Client: I have two sequences, an RNA 2',3'-cyclic phosphodiesterase from Micrococcales and an antibody Fv against it.
Target: MRLFAAIRPPAPVLAHLGAATTALRLGAGAPLRWVPVEQQHVTVAFFGELPDGAASDLQDPLARLVAGFAPLELRLRGAGEFAGRSLWVGVADGGTADGGAGGGGAATGAHARADDLARLLALMAAADDLPDAQVRERRRAHLSVARHSRRAADVDLGGLARVLSVYSGPAWVADSVELVSSRLGAGPGGGPLHEVIDTYPLRGYDA
Starting Fv, VH then VL: VH: EVQLVESGGGLVKPGGSLKLSCAASGFTQSDYHQSWVRQTPEKRLELVAHISGLGGRTYYPDTVKGRFTISRDNAKNTLYLQMSSLKSEDTAMYYCTRGKWLYYYFDYWGQGTTLTVSS VL: DIVMTQSHKFMSTSVGDRVSITCKASQDVGKYVAWYQQRPGQSPKLLIYSASNRFTGVPDRFTGSGSGTDFTFTISSVQAEDLAVYYCQQYNSKPFTFGGGTKLEIK

Predicted structure:
């Protein structure tokens, strides 16, 4: 089975993103393979192909690792593409000061930790240090929204990423990490089938 | 260099108990799973106990579950197999093994230690 | 339990010949099969993992192939020191199980 650990944004956050991508899905991006909402996630670690028995042996190390981090206030913000292969939206601090608030920022300025994106990147780096985890060349927190396909050969992914570059979604609190299995070709439309194997709370045992 | 050296085998009467040891060197134990694999007189290979790398989760097949206990002392680099309620069918060569965490092939094997259960 | 079946308990060959040993799993194990060599009086030694990957220091004459339920281990040019019993093992699902072994005899 293919295994990865991920944070799943809640339905209101994903619906907000879905509304922002509607024109692209119906227009210039229609040939792309758009990621179903139930499969949209922020990858924390990728383990790749492992024996089916490996999932149970990952549980205790993952739970211990994840429990060392406090809940994270995050938002989806900005966009990019990976070398003509996929279109993605970025992740930012949920508590980034609304710089446009002009010095008011009353209720918003106190609700989030300033470095929660940095803490997410630290969680991703710690997860990459697990034995047999696949180390990523780039630790960019992102959520993939569409993938290239043969029918999308003429789609300008860079242009679509520029349209989405101004996207800024609502904040949410990530309070858990999921272990997910992926079976290629077993899902809707011949895509991957994702199944949540286990869920690990972010408890904040780090002092 | 990786080395695995078993000890503690011998002759035991049915219903008896015995503890096997495996001295490990040349690797960090928590990065690897370790197991006891036995070879019967008929030359069949059979996993009898497994301990995961990081996390230390254990596994036993039904044939030995409740009678055998695998444990590991990482400070001493030693793997143990505590066996109780021994039966004549437990007669075998017992190998200490290791493998890459999350992959359950056995890349190194000790020389083995013999257990004979006989009246 | 996944049963690993090696249909031949014995195979005779000559130095320089190509020999293939088969192993069948009772259910799909993906690529998660290993092959071991046990020479007389020695402990088993890993040769192949993930169906086709040679372990460190294993000579090029040893190869493996297959996926799912059907697996093959091949020695491209048999040497005298290849007199041994060869075991397959699945490591996809617990309990991890071994084939019954195939003894290679040199004529």
């Amino acid at each position: 089975m293919r295994l990865f650990a991920a944070i799943r944004p809640p339905a209101p956050v994903l619906a907000h993103l879905g509304a922002a991508t509607t024109a692209l899905r119906l227009g210039a991006g229609a040939p792309l393979r758009w990621v179903p909402v139930e499969q949209q996630h922020v990858t924390v670690a990728f383990f790749g192909e492992l024996p089916d028995g490996a999932a149970s042996d990952l549980q205790d190390p993952l739970a211990r690792l994840v429990a060392g981090f406090a809940p994270l206030e995050l938002r989806l913000r900005g966009a990019g593409e990976f070398a003509g292969r996929s279109l993605w939206v970025g992740v930012a601090d949920g508590g980034t000061a609304d710089g446009g608030a002009g010095g008011g920022g009353a209720a918003t300025g106190a609700h989030a930790r300033a470095d929660d994106l940095a803490r997410l990147l630290a969680l991703m780096a710690a997860a990459d240090d697990l034995p047999d985890a696949q180390v990523r060349e780039r630790r960019r927190a992102h959520l993939s929204v569409a993938r290239h396909s043969r029918r999308a050969a003429d789609v300008d992914l860079g242009g679509l990423a520029r349209v989405l570059s101004v996207y800024s979604g609502p904040a949410w609190v990530a309070d858990s990490v999921e272990l997910v299995s992926s079976r290629l070709g077993a899902g809707p439309g011949g895509g991957p089938l994702h199944e949540v194997i286990d869920t690990y709370p972010l408890r904040g045992y780090d002092a | 260099e990786v080395q695995l050296v078993e000890s503690g085998g011998g002759l035991v009467k049915p219903g008896g108990s015995l503890k096997l040891s495996c001295a490990a060197s040349g690797f960090t134990q928590s990065d690897y799973h370790q197991s006891w694999v036995r070879q019967t007189p008929e030359k069949r290979l059979e996993l009898v106990a497994h301990i995961s790398g990081l996390g230390g989760r254990t596994y036993y097949p039904d044939t030995v579950k409740g009678r055998f206990t695998i444990s590991r002392d990482n400070a001493k680099n030693t793997l143990y197999l505590q066996m109780s309620s021994l039966k004549s069918e437990d007669t075998a060569m017992y190998y200490c093994t290791r493998g890459k965490w999350l992959y359950y092939y056995f890349d190194y094997w000790g020389q083995g230690t013999t257990l004979t259960v006989s009246s | 339990d996944i049963v690993m079946t090696q249909s031949h308990k014995f195979m005779s060959t000559s130095v320089g010949d190509r020999v293939s040993i088969t192993c069948k799993a009772s259910q799909d194990v993906g690529k998660y099969v290993a092959w071991y060599q046990q020479r007389p009086g020695q402990s088993p030694k890993l040769l192949i993992y993930s169906a086709s990957n040679r372990f460190t220091g294993v000579p090029d004459r040893f190869t493996g192939s297959g996926s799912g339920t059907d697996f093959t281990f091949t020695i491209s040019s048999v040497q005298a020191e290849d007199l041994a019993v060869y075991y397959c093992q699945q490591y996809n699902s617990k309990p991890f199980t071994f084939g019954g072994g195939t003894k290679l005899e040199i004529k």
What does the site look like?

Consultant: It mixes acid and grease. The target offers acidic E49, D52, D57, D60, D129 and D132 around hydrophobic L50, P51, A54, L58, P61 and P131, with one basic residue, R64, at the edge. H: marks the heavy chain and L: the light chain, each numbered sequentially. Everything I describe, structures and outcomes alike, is a structural model's computed prediction: plausible, but not verified by experiment.

Client: The first design carries H:L102→T, H:Y104→P and L:Y91→F. Which direction does the affinity for the target move?

Consultant: Downward, and by a large margin, in the predictions; the parent sequence stays. H:L102 sits in CDR-H3 against the target's L50, A54, D57, L58 and D132. H:Y104, also in CDR-H3, packs on P51, G53, A54 and D57 and hydrogen-bonds to D57 and the backbone of G53. L:Y91, in CDR-L3, packs on P51. None of the three replacements is placed reliably. Threonine and proline probably supply too little greasy or aromatic surface, though the mutations can't be separated.

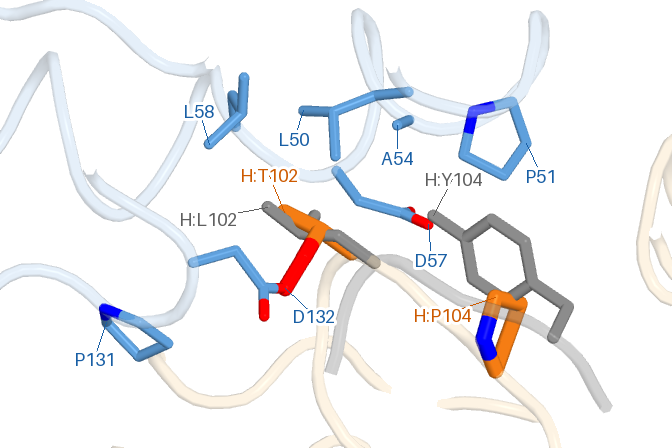
H:L102→T and H:Y104→P, with target residues L50, P51, A54, D57, L58, P131 and D132; old side chains are gray, new ones orange and the target's blue. In every panel, a dashed line is a polar contact in that particular model; a bond that most other predictions lack is treated as absent in the text.

Client: Next, H:L54→R, H:G55→D and H:Y103→H. Is this variant a gain or a loss for binding, in your view?

Consultant: Seemingly neither; it's a predicted wash, so the parent sequence stays. In CDR-H2, H:L54 packs on the target's P61; arginine keeps that, adds P131 and hydrogen-bonds to the backbone of D129. H:G55 hardly makes contact, while aspartate packs on D60 and P61. In CDR-H3, H:Y103 trades a hydrogen bond to the backbone of E49 and packing on L50, P51 and D132 for histidine's packing on L50 alone. H:S52 also loses D57. Gains and losses plausibly cancel.

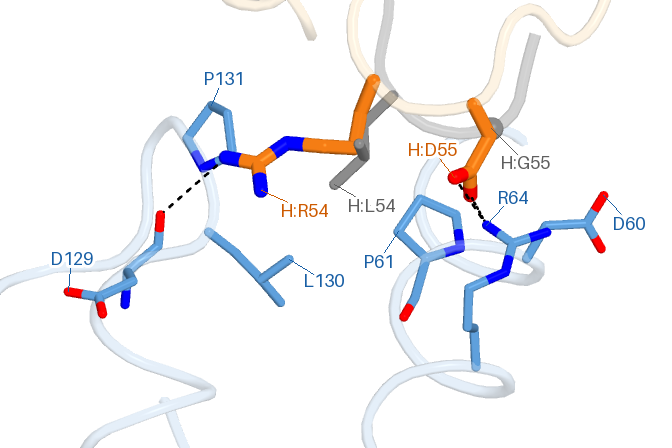
H:L54→R and H:G55→D, with target residues D60, P61, R64, D129, L130 and P131.

Client: Tighter or looser binding after H:Y104→F and L:Y32→N?

Consultant: Looser by far, as modelled; neither mutation is kept. Phenylalanine keeps the ring of H:Y104 but lacks the hydroxyl needed for side-chain hydrogen bonds such as those to the target's D57 and G53. L:Y32, in CDR-L1, packs on L50 and P51 and hydrogen-bonds to the backbones of E49 and L50; asparagine is smaller and polar. Neither new side chain gets a dependable position, and the pair doesn't show which one costs more.

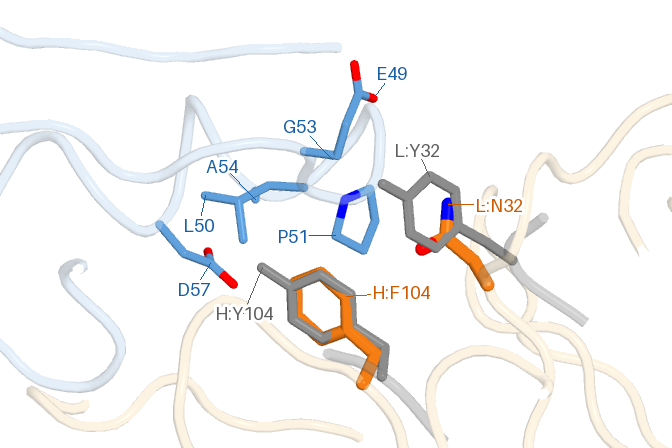
H:Y104→F and L:Y32→N, with target residues E49, L50, P51, G53, A54 and D57.

Client: Does combining H:S52→T, H:Y104→V and L:N92→E weaken or strengthen binding to the target?

Consultant: It weakens it greatly, by prediction, and the parent sequence is unchanged. L:N92, in CDR-L3, bonds to the target's D52 through its side chain and to D52 and G53 through its backbone. Glutamate there puts one negative charge beside another, a likely source of repulsion. Valine also lacks the ring and hydroxyl of H:Y104, and H:S52 had packed on D57. The model settles on no clear position for any replacement, so the blame remains shared.

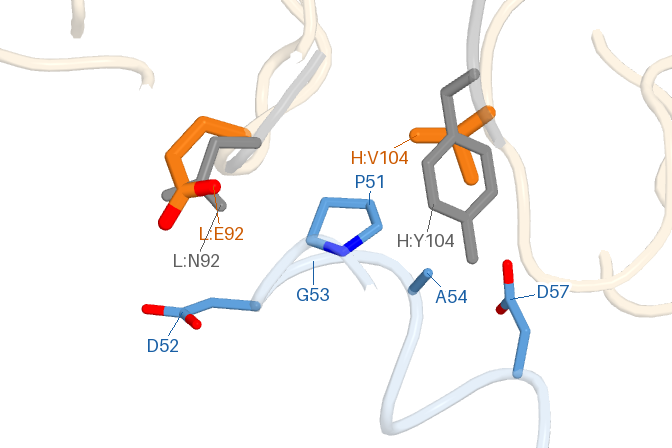
L:N92→E and H:Y104→V, with target residues P51, D52, G53, A54 and D57.

Client: Which direction does the affinity move with H:S52→R and L:Y91→F?

Consultant: Downward, plainly, in the predictions; both are dropped. Arginine at H:52 still packs on the target's D57 and adds a hydrogen bond to its backbone, and phenylalanine at L:91 still packs on P51. The losses lie nearby: H:R57's hydrogen bond to the backbone of S56, H:K100's salt bridge with D132 and H:Y104's packing on G53. H:W101's backbone does gain a hydrogen bond to D132. Perhaps the larger arginine disturbs its neighbours.

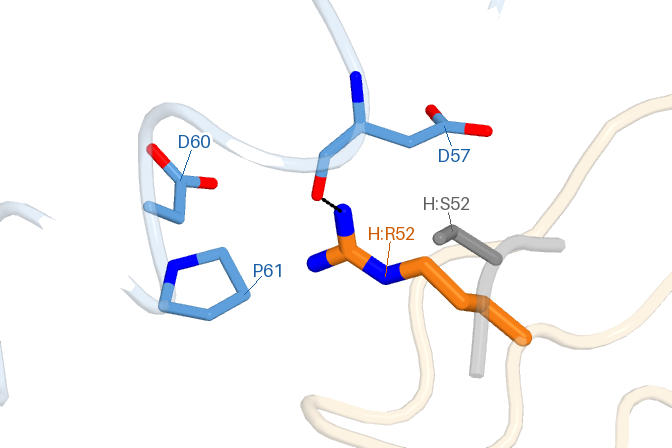
H:S52→R, with target residues D57, D60 and P61.

Client: Take H:D31→N with H:W101→F. A gain or a loss for binding?

Consultant: Seemingly a loss, a plain one by prediction, so the parent sequence holds. H:D31, in CDR-H1, only grazes the target's P131, and asparagine does the same. In CDR-H3, H:W101 packs on L58, P61 and P131; the smaller phenylalanine gives up L58. H:S52 also loses D57. Reduced hydrophobic contact is a reasonable explanation, but the mutations were made together.

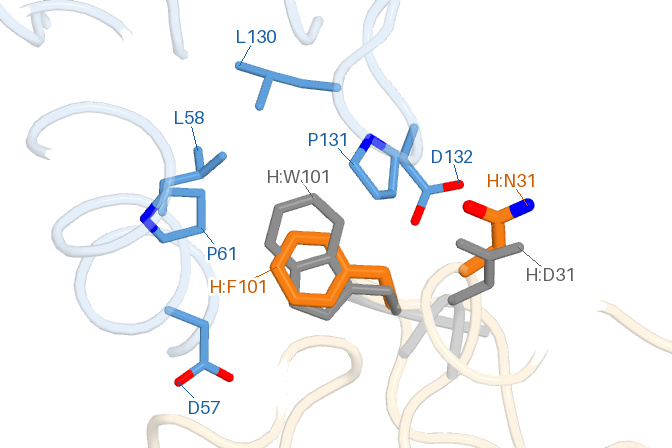
H:W101→F and H:D31→N, with target residues D57, L58, P61, L130, P131 and D132.

Client: Tighter or looser after H:Y103→T and L:K94→H?

Consultant: Looser, plainly, in the model's estimate; neither is adopted. Threonine at H:103 only brushes the target's L50 and D132, losing tyrosine's packing and its hydrogen bond to the backbone of E49. L:K94, in CDR-L3, forms a salt bridge with D57, whereas histidine finds no stable contact. Histidine is mostly uncharged at neutral pH, so it probably answers that acid less well.

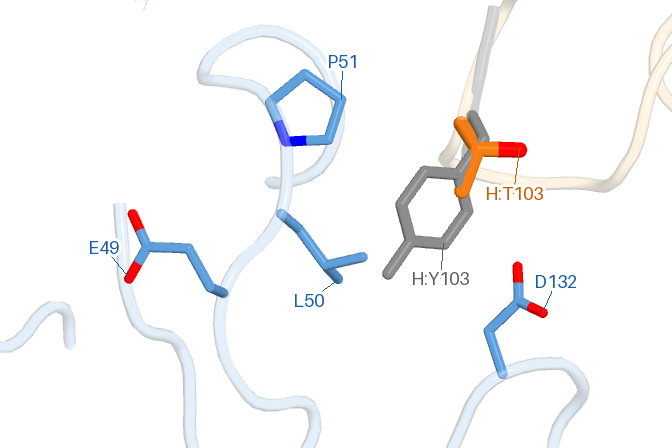
H:Y103→T, with target residues E49, L50, P51 and D132.

Client: Does pairing H:W101→M with H:L102→D weaken or strengthen binding?

Consultant: It weakens it severely, according to the predictions, and the parent sequence remains. Aspartate at H:102 would replace a greasy side chain that touches the target's L50, A54 and L58, and would bring negative charge near D57 and D132. That is probably unfavorable on both counts. Methionine also removes the aromatic surface of H:W101. The model is unsure where either new side chain goes.

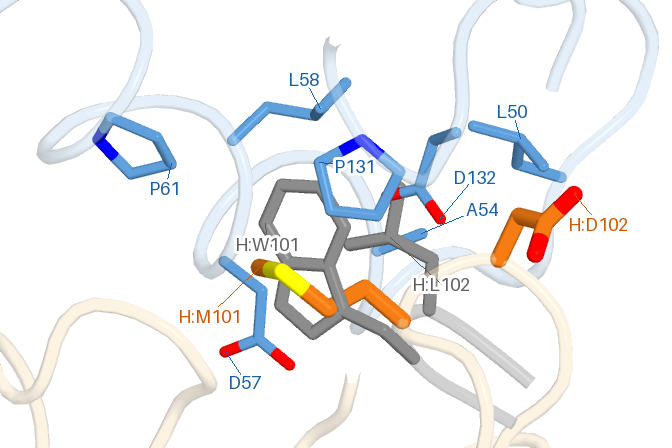
H:L102→D and H:W101→M, with target residues L50, A54, D57, L58, P61, P131 and D132.

Client: Now H:Y103→L and L:Y32→F. Which direction does the affinity move?

Consultant: Upward, by prediction, and this design becomes the parent sequence with both mutations. H:L103 packs on the target's P51; L:F32 packs on E49, L50 and P51. Both hydroxyls go, along with their hydrogen bonds to the target's backbone, and H:K100 loses its salt bridge with D132. In return, H:D31 and H:L54 now pack on P131. Greasier side chains probably suit the L50 and P51 patch, though the individual contributions are unknown.

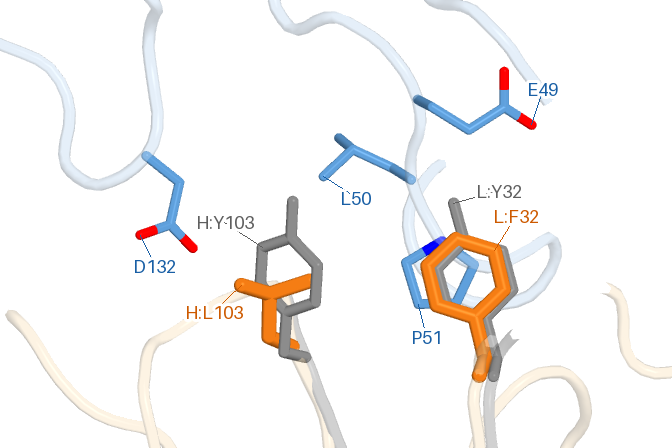
L:Y32→F and H:Y103→L, with target residues E49, L50, P51 and D132.

Client: On that parent, H:L103→A, H:Y104→F and L:Y91→K. Is this a gain or a loss?

Consultant: Seemingly a loss, and a large one in the predictions; all three are discarded. Alanine is too small to replace much of leucine's packing on the target's P51. Phenylalanine again removes the hydroxyl of H:Y104, which bonds to D57 and the backbone of G53. Lysine replaces an aromatic ring that packs on P51. No replacement is positioned with confidence, and the effects can't be divided.

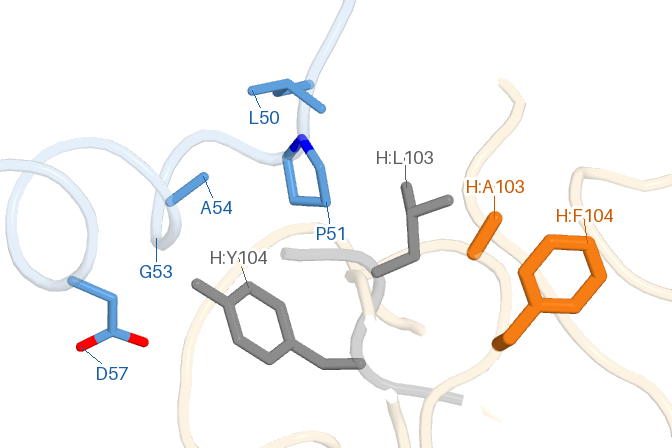
H:Y104→F and H:L103→A, laid onto the earlier design's pose, with target residues L50, P51, G53, A54 and D57.

Client: Tighter or looser after H:L103→D and L:N92→R?

Consultant: Looser, plainly, as predicted, so the parent sequence stays. Aspartate at H:103 loses P51 and sits near the target's D132, where like charges probably repel. Arginine at L:92 forms a salt bridge with D52 and keeps a backbone bond to it, but loses the one to G53. New hydrogen bonds from H:Y104 to the backbone of A54 and from L:S93 to D52 evidently don't compensate in the model.

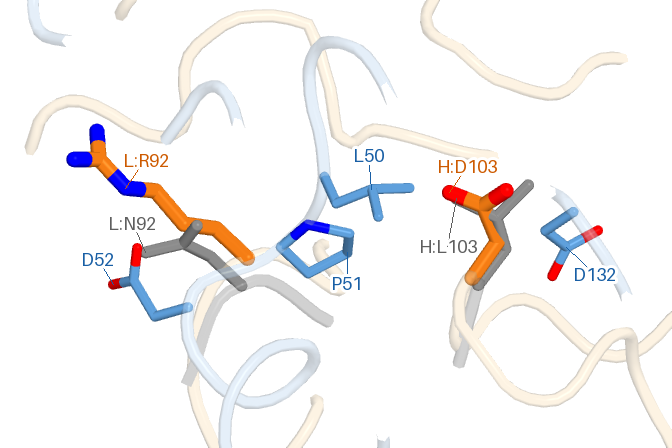
L:N92→R and H:L103→D, with target residues L50, P51, D52 and D132.

Client: Does the trio H:D31→R, H:G55→M and H:W101→F weaken or strengthen binding?

Consultant: It strengthens it, by prediction, and all three mutations carry forward into a new parent sequence. H:R31 keeps packing on the target's P131 and adds a hydrogen bond to the backbone of D129. H:M55 packs on D60, P61 and R64, where glycine barely reached. H:F101 gives up L58 and P61 but keeps P131, and its backbone bonds to D132. Positive charge at H:31 probably suits this acidic edge. H:W101→F accompanied a loss earlier, so its own effect is unclear.

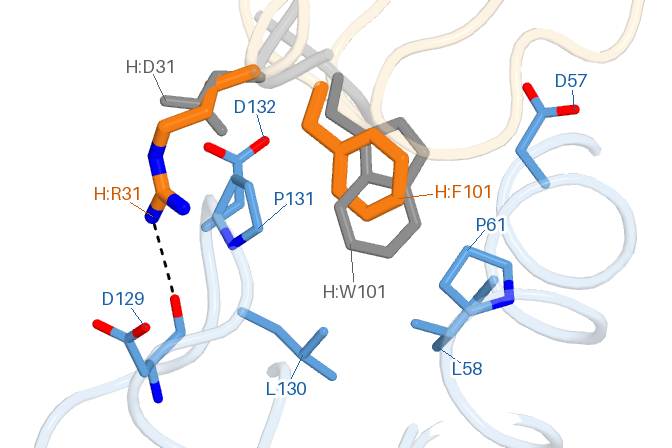
H:W101→F and H:D31→R, with target residues D57, L58, P61, D129, L130, P131 and D132.

Client: From there, H:M55→Y, H:F101→M and L:S93→N. Which direction now?

Consultant: Downward, plainly, in the predictions; the parent sequence is kept. Tyrosine at H:55 touches the same target residues as methionine: D60, P61 and R64. Methionine at H:101 still packs on P131 but loses the backbone hydrogen bond to D132. H:L102 gains P131 while H:R31 loses it, and L:N93 has no steady contact. The contacts don't single out a cause.

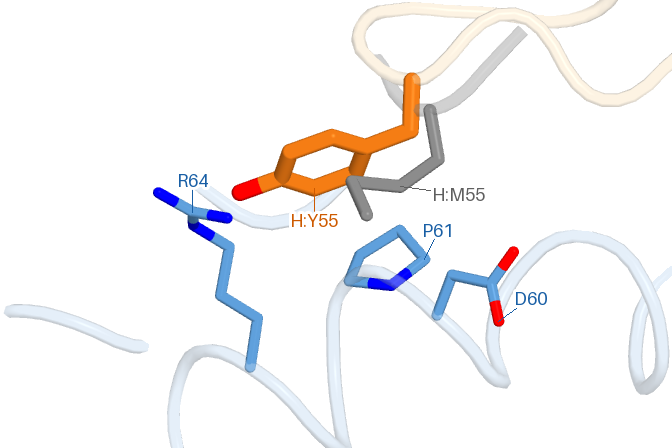
H:M55→Y, with target residues D60, P61 and R64.

Client: And H:R31→V, H:L54→I and H:R57→Y: a gain or a loss?

Consultant: Seemingly a loss, a large one as modelled, and none is kept. Valine at H:31 has no lasting contact, so the bond to the backbone of the target's D129 and the packing on P131 both go. Isoleucine at H:54 keeps P131 but loses P61. Tyrosine at H:57 swaps packing on S56 for packing and a hydrogen bond with D60. Removing two positive charges from an acidic site probably hurts, but the three changes are entangled.

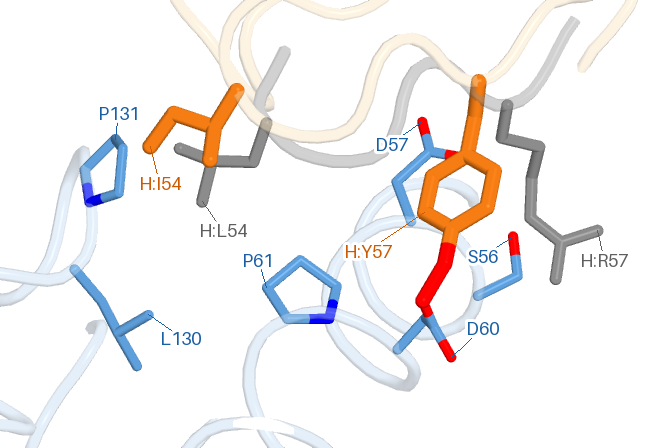
H:R57→Y and H:L54→I, with target residues S56, D57, D60, P61, L130 and P131.

Client: Tighter or looser after H:R31→L, H:M55→E and H:L103→A?

Consultant: Looser by a wide margin, in the predictions; the parent sequence stands. Leucine at H:31 packs on the target's P131 but drops the bond to D129. Glutamate at H:55 gains a salt bridge with R64, yet it also lies against acidic D60. Alanine at H:103 loses P51, and H:Y104 loses its bond to the backbone of G53. The new salt bridge probably can't offset so many losses.

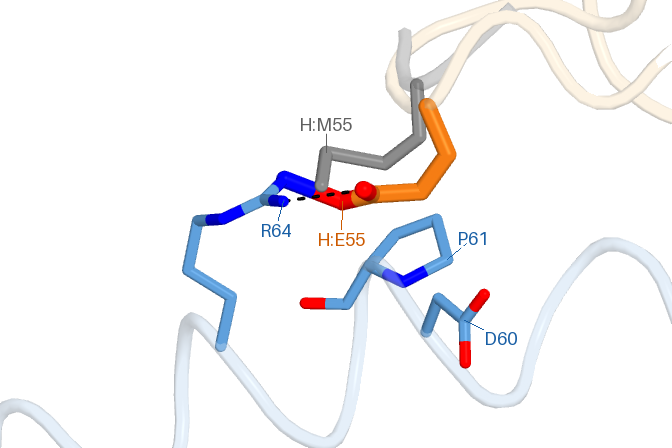
H:M55→E, with target residues D60, P61 and R64.

Client: Does H:R57→K with L:K31→I weaken or strengthen binding?

Consultant: Neither; it's steady by prediction, so the parent sequence is retained. H:R57 packs on the target's S56, while lysine only skims S56 and D57 but keeps the positive charge. L:31 has no steady contact with either residue, which probably explains why losing that lysine matters little.

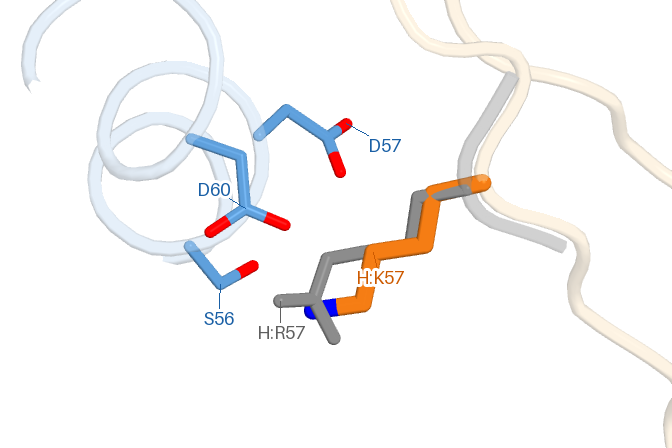
H:R57→K, with target residues S56, D57 and D60.

Client: Which design ends up best?

Consultant: The parent sequence with H:D31→R, H:G55→M, H:W101→F, H:Y103→L and L:Y32→F. It is predicted to bind far better than the start, through an interface modelled with moderate confidence.
Best design, VH then VL: VH: EVQLVESGGGLVKPGGSLKLSCAASGFTQSRYHQSWVRQTPEKRLELVAHISGLMGRTYYPDTVKGRFTISRDNAKNTLYLQMSSLKSEDTAMYYCTRGKFLLYYFDYWGQGTTLTVSS VL: DIVMTQSHKFMSTSVGDRVSITCKASQDVGKFVAWYQQRPGQSPKLLIYSASNRFTGVPDRFTGSGSGTDFTFTISSVQAEDLAVYYCQQYNSKPFTFGGGTKLEIK

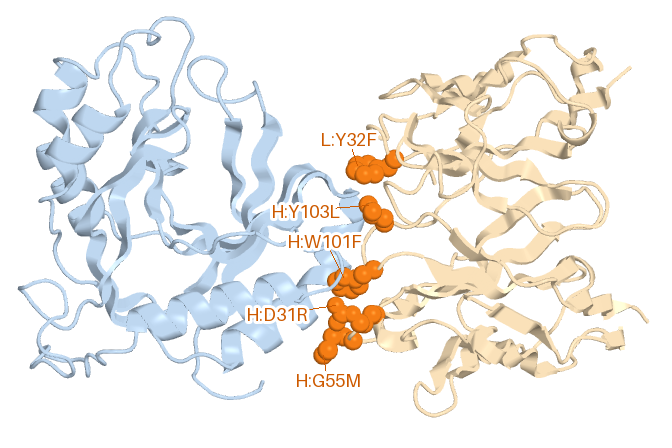
The whole final complex, with the target pale blue, the binder pale orange and the changed side chains as orange spheres.

Client: So what does this target want from a binder?

Consultant: The predictions favor a greasy, aromatic center with positive charge around it. Keep tyrosine at H:104: every replacement, even phenylalanine, came with a large predicted loss, though always in company. Keep leucine at H:102, where threonine and aspartate fared badly. At H:103, leucine looks better than alanine, threonine or aspartate, and phenylalanine suits L:32, both facing the target's P51. L:N92 is best left to hold D52 and G53, and L:K94 to pair with D57.

At the edge, favor arginine at H:31 and methionine at H:55, and keep a positive charge at H:57, where lysine seems tolerable. Phenylalanine at H:101 works in the best design, but its separate value is unproven. Avoid adding acids beside the target's D52, D57 or D132, and avoid trimming side chains that cover P51. Since nearly all these mutations were tested in groups, treat each position's lesson as a lead, not a rule.